Engineer: The target is a DUF7661 domain-containing protein from Pseudomonas: MMIYDVFGKLLGVRKAGEHWQVFRVDTGEGKHSRMHEVVIPDFVTEGEIAAWLDDIYHESARGPHREVKRLQ

The starting antibody Fv, with heavy (HC) and light (LC) chains each numbered sequentially: VH: EVQLVESGGGLVKPGGSLRLSCAASGFTFSKHIMHWVRQTPEKRLEWVATIFSSAKGTMFPDSVKGRFTISRDNAKNSLYLQMNSLRAEDTAVYYCARDARGPNGIYTRAMDVWGQGTTVTVSS VL: DIVMTQTPLSLSVTPGQPASISCKSSQRLRVSNGRYYLNWYLQKPGQSPQLLIYYASNRASGVPDRFSGSGSGTDFTLKISRVEAEDVGVYYCMQGQGRSLTFGGGTKVEIK

The predicted pose of the binder on its target:
């Protein structure tokens, strides 16, 4: 599962069949919970996911957290 | 009042260039994906370009890829289309259009606000 | 690209009567989070296009409830339950499922 730092929050993304699944990653418990409210369209490529998540959440940018980064 | 106003259209010879501008007002421009769509003389609608609200992603159909560039300046509420290597088939009315993003980042890929259009004529 | 084919090319409708417009995609449009990315637009004479329907069946803000959208897979329909004079214009469907956005060829609606 890919992990993204989204303005200081951790989101996980994996491909299930032809669809993207998005997860909230809880650093304290190691739990991953499905985020059905976040949609990454099927046409978005793996290399574009960071840009897409930035587009969804860019209002949360602050200080040094100015972009979405892939961590793994 | 939500408004989009295109400018920069005109008559240009094949192989020439034009830069279109779109001025946005009445909404938070930086929250919206933006599109350019053109309407041919035959009244067909053709999508031309998309830019993410952060400007970090762009998409183009094959017909204009490599010739057209889309950009935005969120501080100036402005969207741009640079058109190079123009061809007769690029003759159209060019609209800028706002993508209708729902609450909580739900996207629709629907264009809920359109400008009045600017006419581009590519002719010898 | 996904080709969108609209039928009929034109309609002439008696005021107050229903109208129906078909939009067919060359590829199955997939459901993503319970939604089809299929939109309908109206371009009235001398105006820019305006959004009528998104997600195949959701009316855009300010759109009268006489407009309804339906469909799935490759087959989508826009219905007008009672056509009024202000409904005259060209109707376009558009798919947003693919990487490219593609429009149907349009259906002209007139009052007879």
């Amino acid at each position: 599962m890919m992990i993204y730092d989204v303005f200081g929050k951790l989101l996980g993304v994996r491909k299930a069949g032809e669809h993207w699944q998005v997860f909230r990653v809880d650093t304290g418990e190691g739990k991953h919970s499905r985020m059905h409210e976040v949609v990454i369209p099927d046409f978005v490529t793996e290399g574009e996911i960071a840009a897409w998540l930035d587009d969804i959440y860019h209002e949360s940018a602050r200080g040094p957290h100015r972009e979405v980064k892939r961590l793994q | 009042e939500v408004q989009l106003v295109e400018s920069g259209g005109g008559l240009v010879k094949p192989g020439g260039s034009l830069r279109l501008s779109c001025a946005a007002s009445g909404f938070t421009f930086s929250k919206h994906i933006m599109h350019w769509v053109r309407q041919t003389p035959e009244k067909r609608l053709e999508w031309v370009a998309t830019i993410f609200s952060s400007a970090k992603g762009t998409m183009f159909p094959d017909s204009v890829k490599g010739r057209f560039t889309i950009s935005r300046d969120n501080a100036k509420n402005s969207l741009y289309l640079q058109m190079n290597s123009l061809r007769a088939e690029d003759t159209a009315v060019y609209y800028c259009a706002r993508d209708a993003r729902g609450p909580n980042g739900i996207y629709t890929r629907a264009m809920d606000v359109w400008g009045q259009g600017t006419t581009v004529t590519v002719s010898s | 690209d996904i080709v969108m084919t609209q039928t009929p090319l034109s309609l002439s409708v008696t005021p107050g009567q229903p109208a129906s417009i078909s939009c067919k995609s060359s590829q199955r449009l997939r459901v993503s989070n319970g939604r089809y990315y299929l939109n309908w637009y109206l371009q009235k004479p001398g105006q820019s296009p305006q959004l009528l329907i998104y997600y195949a069946s959701n009316r855009a803000s300010g759109v009268p409830d006489r407009f309804s959208g339906s469909g799935s897979g490759t087959d989508f329909t826009l219905k007008i339950s009672r056509v009024e004079a202000e409904d005259v214009g060209v109707y376009y469907c558009m798919q947003g499922q693919g990487r490219s956005l593609t429009f149907g060829g349009g259906t002209k609606v007139e009052i007879k």

Analyst: All structures and binding outcomes here are computed, and no experiment supports them.

Engineer: HC S53 hydrogen-bonds to target D55 through both backbone and side chain. What does S53Y do?

Analyst: Predicted binding is weaker, so the starting design remains the template. No reliable pose emerges, leaving the cause unclear.

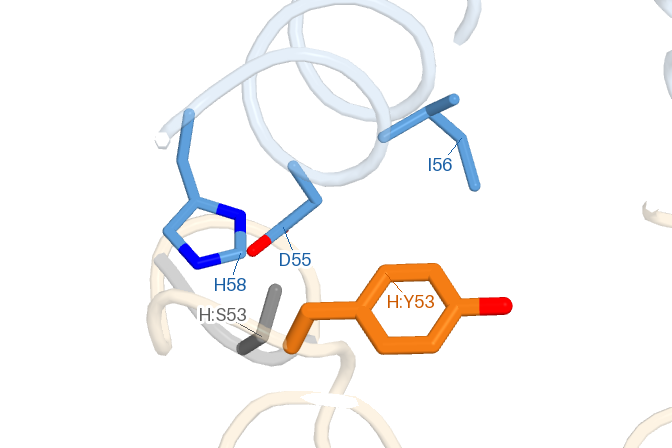
HC S53Y near target D55, I56 and H58, with the old side chain gray, the new one orange and target residues blue. Here and below, any dashes link polar atoms that lie close in one sampled model; the text counts only contacts that most of the models share.

Engineer: What about LC G98F, where glycine just grazes target F43?

Analyst: It is predicted to be tolerated, without gain, and the template stays. The ring also makes only glancing contact with target F43.

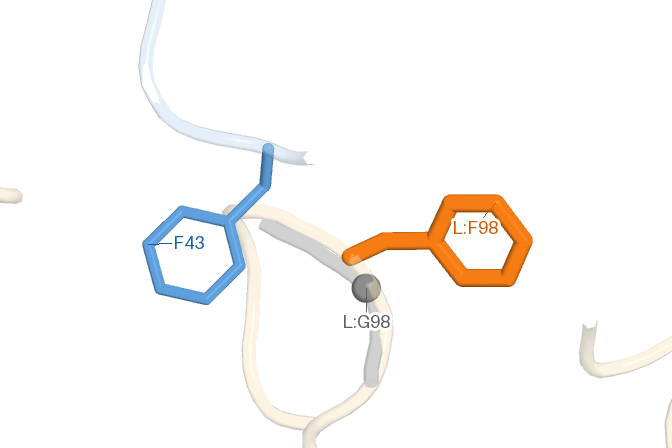
LC G98F beside target F43.

Engineer: HC I33 rests on target W52, and HC F52 on target A51, W52 and D55. How does I33M+F52W fare?

Analyst: This variant is predicted to bind more tightly and becomes the template. Both positions keep their partners, and tryptophan adds target E48, though HC Y107 leaves target W52. The larger ring may cover more of the helix, but either swap could be responsible.

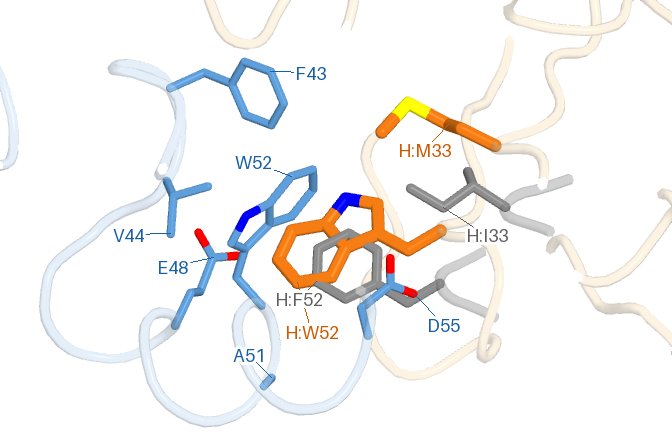
HC I33M+F52W with target F43, E48, A51, W52 and D55.

Engineer: HC S54 packs against target D55 and hydrogen-bonds to it. And S54H?

Analyst: Predicted binding is stronger, and the swap is carried forward. Histidine keeps the backbone bond to target D55, bonds to that residue's backbone and leans on target H58. HC M33 and W52 gain target F43, and the HC A55 backbone bonds to target D55. These gains apparently outweigh HC M33 leaving target W52 and HC R101 losing its salt bridge to target D55.

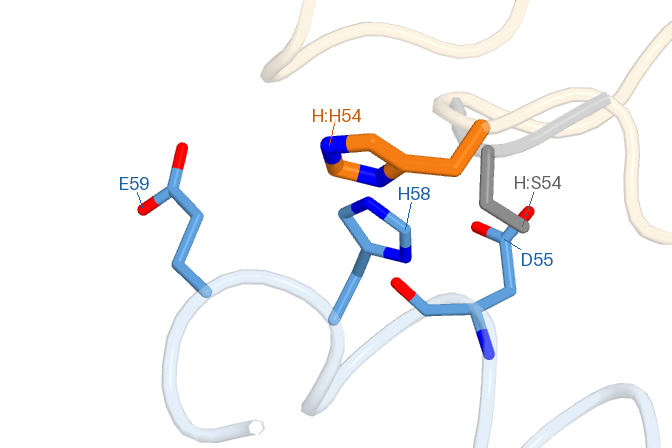
HC S54H with target D55, H58 and E59.

Engineer: HC W52 now spans target F43, V44, E48, A51, W52 and D55. What if W52F reverses that swap?

Analyst: The reversal is predicted to be damaging. Phenylalanine retains only target W52 and D55. HC M33 loses target F43, and HC A55 and K56 lose their backbone bonds to target D55, suggesting that the broader indole helps seat the loop.

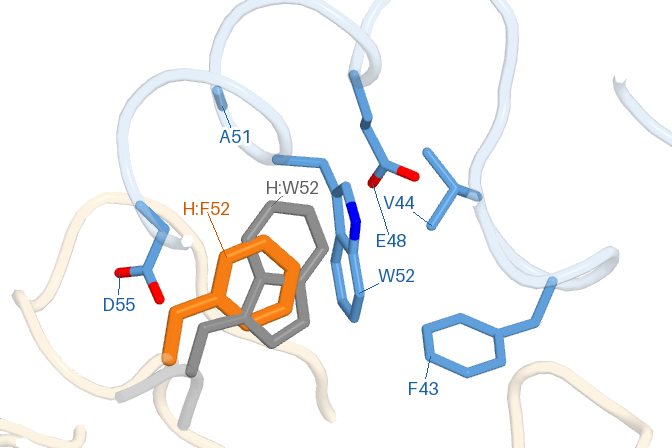
HC W52F with target F43, V44, E48, A51, W52 and D55.

Engineer: HC S53 still hydrogen-bonds to target D55. How about S53W?

Analyst: Predicted binding is far weaker, and the complex cannot be modelled with confidence. The indole may be the wrong shape for this spot, though no contacts confirm that.

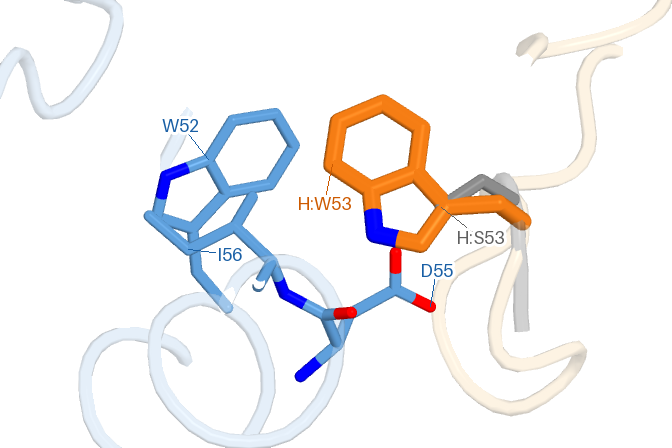
HC S53W laid onto the template's pose, near target W52, D55 and I56.

Engineer: And HC S53Y on the current template, replacing that same serine at target D55?

Analyst: Here it is predicted to be advantageous, and it joins the template. Tyrosine keeps the backbone bond and lies against target W52, D55 and I56, while HC M33 regains target W52. The same swap hurt the starting design, so the intervening swaps probably position the loop to accept this ring.

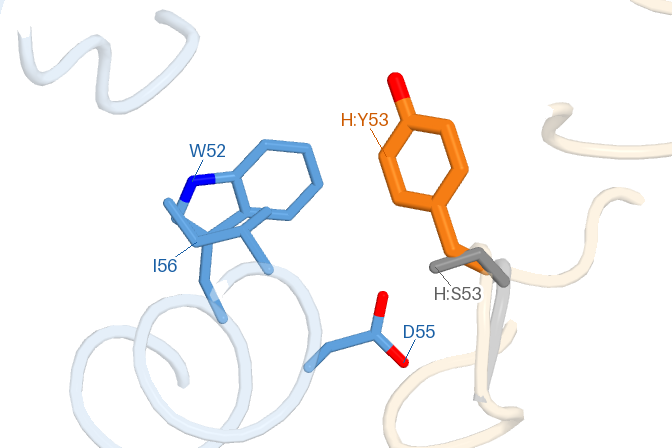
HC S53Y with target W52, D55 and I56.

Engineer: HC K56 lies along target A51, D54 and D55, with a salt bridge to D54 and a backbone bond to D55. What happens with K56W?

Analyst: The variant is predicted to bind much more weakly, with no dependable pose. A rigid, neutral ring plausibly suits this acidic patch poorly compared with a flexible cation.

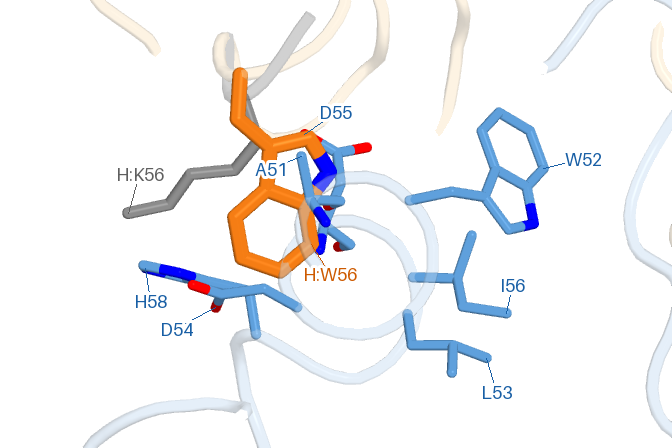
HC K56W laid onto the template's pose, near target A51, D54, D55 and H58.

Engineer: HC R109 touches target F43, and LC R30 forms a salt bridge with target E18. What of HC R109Y + LC R30Y?

Analyst: Together they weaken predicted binding. Both tyrosines keep the packing, LC Y30 hydrogen-bonds to target D42, and HC I106 reaches target V39. However, the salt bridge goes and HC M33 loses target F43. Those losses may matter, but neither swap can be blamed alone.

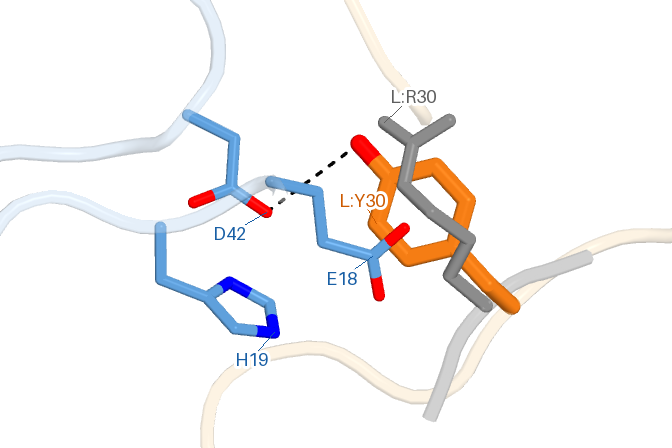
LC R30Y with target E18, H19 and D42.

Engineer: HC K56 pairs with target D54, and LC R30 with target E18. How does HC K56R + LC R30K compare?

Analyst: Predicted binding is about the same, so the template stands. Both salt bridges survive, and HC R56 adds a hydrogen bond to target H58. Either cation seems to serve.

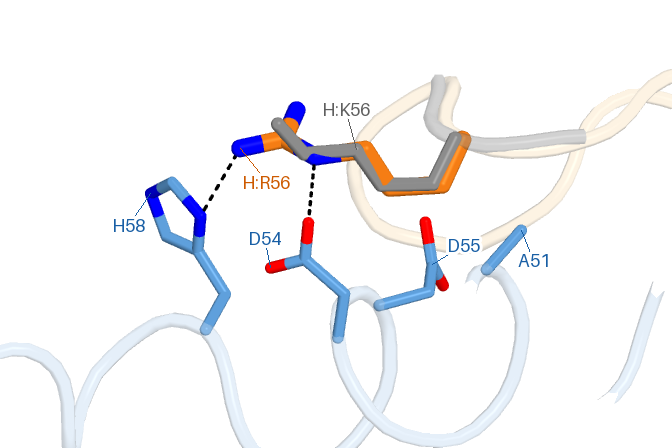
HC K56R with target A51, D54, D55 and H58.

Engineer: Consider HC W52F+A55G. The tryptophan covers target F43, V44 and the adjoining helix, and the alanine's backbone bonds to target D55.

Analyst: That pair is predicted to be damaging. Glycine keeps the bond, but phenylalanine misses target F43, V44 and E48. HC K56 also leaves target A51, and LC R99 leaves target F43. This fits the earlier cost of the smaller ring, while glycine's share is unknown.

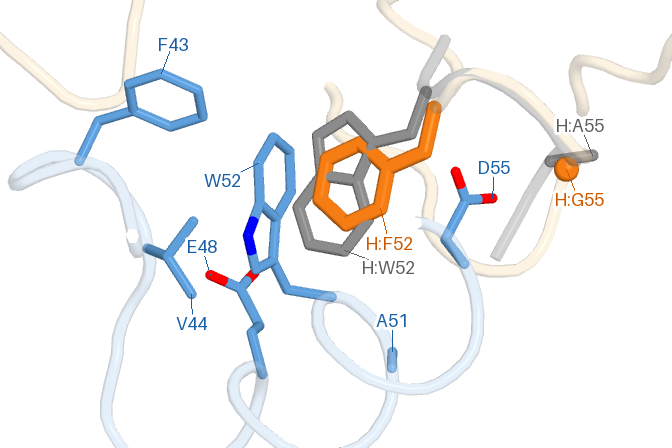
HC W52F+A55G with target F43, V44, E48, A51, W52 and D55.

Engineer: HC H54 engages target D55 and H58, and HC K56 target A51, D54 and D55. What does H54S+K56A give?

Analyst: Much weaker predicted binding, and no trustworthy placement. Removing both the ring and the charge probably loosens the hold on the helix, although their effects cannot be separated here.

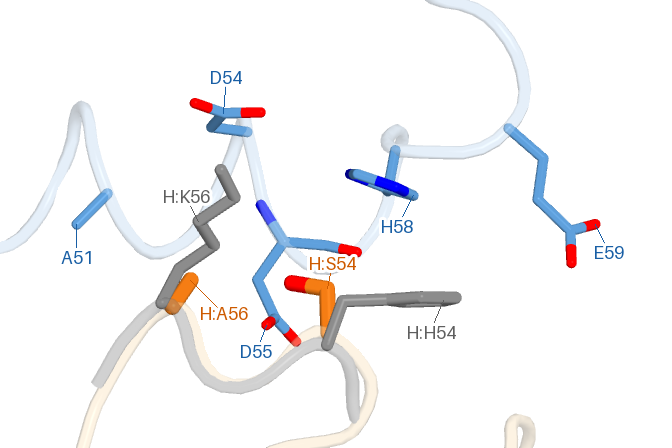
HC H54S+K56A laid onto the template's pose, near target A51, D54, D55 and H58.

Engineer: LC G98 is only just within reach of target F43. Does G98T matter?

Analyst: The prediction hardly moves, and the template keeps glycine. Threonine also merely brushes target F43, and HC W52 loses that contact at no evident cost.

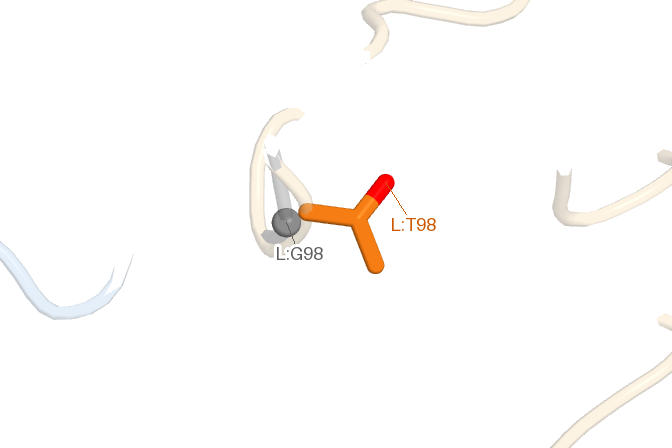
LC G98T, with no target residue close enough to draw.

Engineer: What about HC W52V, where the indole stretches from target F43 to D55?

Analyst: It is predicted to be severely damaging, and the pose is unresolved. A short, branched side chain presumably cannot span that surface.

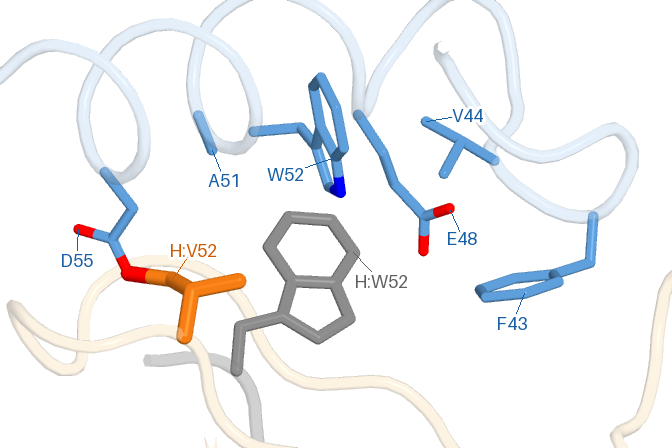
HC W52V with target F43, V44, E48, A51, W52 and D55.

Engineer: And HC W52F+H54S, changing that same indole along with the histidine at target D55 and H58?

Analyst: This variant is predicted to bind far more weakly, without a credible pose. The drop exceeds those of the other HC W52F variants, which suggests the histidine makes its own contribution.

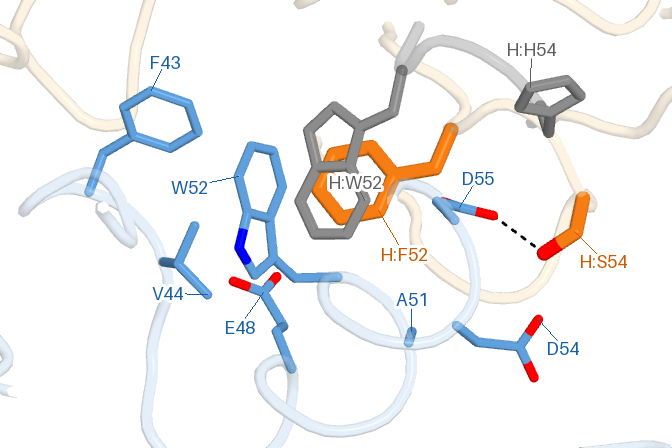
HC W52F+H54S with target F43, E48, A51, W52, D54 and D55.

Engineer: HC Y107 sits against target P41 and F43. How does Y107L do?

Analyst: Predicted binding falls sharply. Leucine holds only target P41, and HC M33 and W52 also lose target F43. The tyrosine ring likely organizes the packing around that phenylalanine.

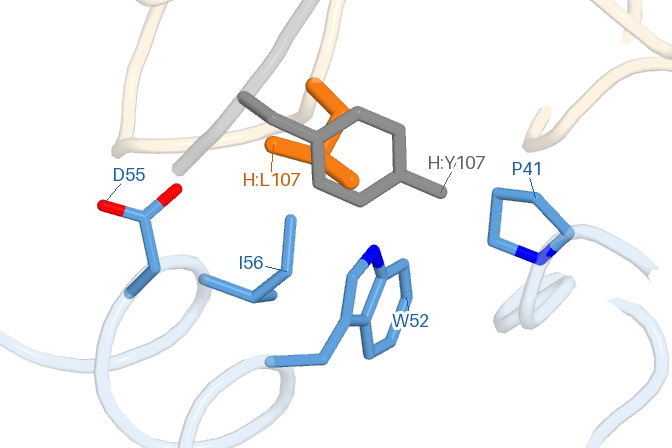
HC Y107L, with the template laid onto the new pose, near target P41, W52, D55 and I56.

Engineer: HC A55 bonds to target D55 through its backbone. What does A55R bring?

Analyst: Weaker predicted binding. The backbone bond persists and arginine gains no salt bridge, so the contacts don't explain the decline.

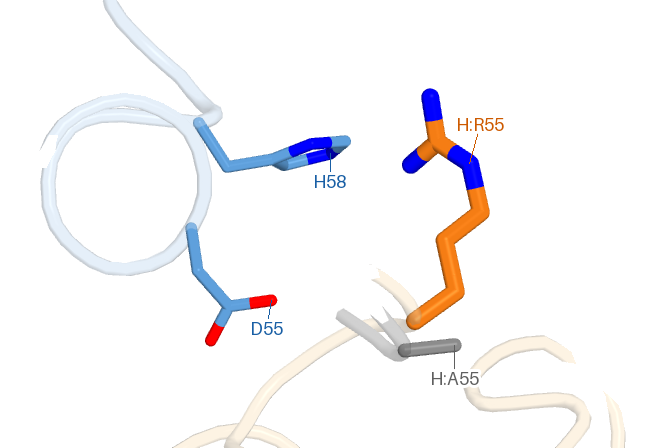
HC A55R with target D55 and H58.

Engineer: LC R30 has its salt bridge to target E18, and LC G98 skims target F43. What about R30T+G98R?

Analyst: The pair is predicted to be tolerated, but is not carried forward. Threonine hydrogen-bonds to target E18, while the new arginine lightly touches target E18 and F43. The salt bridge may be dispensable, unless the relocated charge compensates.

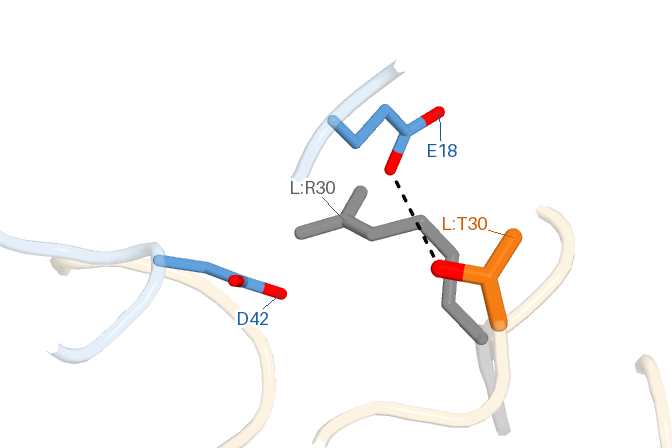
LC R30T with target E18 and D42.

Engineer: Which design ranks highest overall?

Analyst: The template carrying HC I33M+F52W+S53Y+S54H. Its predicted binding is far stronger than the starting design's, with moderate confidence in the modelled interface: VH: EVQLVESGGGLVKPGGSLRLSCAASGFTFSKHMMHWVRQTPEKRLEWVATIWYHAKGTMFPDSVKGRFTISRDNAKNSLYLQMNSLRAEDTAVYYCARDARGPNGIYTRAMDVWGQGTTVTVSS VL: DIVMTQTPLSLSVTPGQPASISCKSSQRLRVSNGRYYLNWYLQKPGQSPQLLIYYASNRASGVPDRFSGSGSGTDFTLKISRVEAEDVGVYYCMQGQGRSLTFGGGTKVEIK

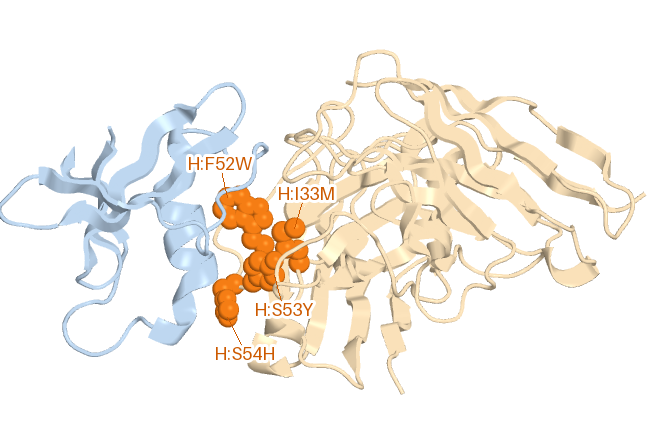
The whole final complex, target pale blue and binder pale orange, with side chains that differ from the start as orange spheres.

Engineer: What does this target want from a binder?

Analyst: The predictions favor an aromatic CDR-H2 laid along the target's helical surface. That means tryptophan at HC 52 for broad coverage, histidine at HC 54 against target H58 and, with the other retained swaps present, tyrosine at HC 53 against target W52 and I56. The backbone of HC 53 to 56 hydrogen-bonds to target D55, and lysine or arginine at HC 56 pairs with target D54.

They also favor enclosing target F43, with tyrosine at HC 107 alongside HC M33, M59 and R109 and LC R99, which also forms a salt bridge with target E48. LC 98 accepts varied side chains, and LC 30 appears to accept lysine or threonine, each seen only in a pair. The predictions argue against shrinking HC 52, and against tryptophan at HC 53 or 56, arginine at HC 55 and leucine at HC 107.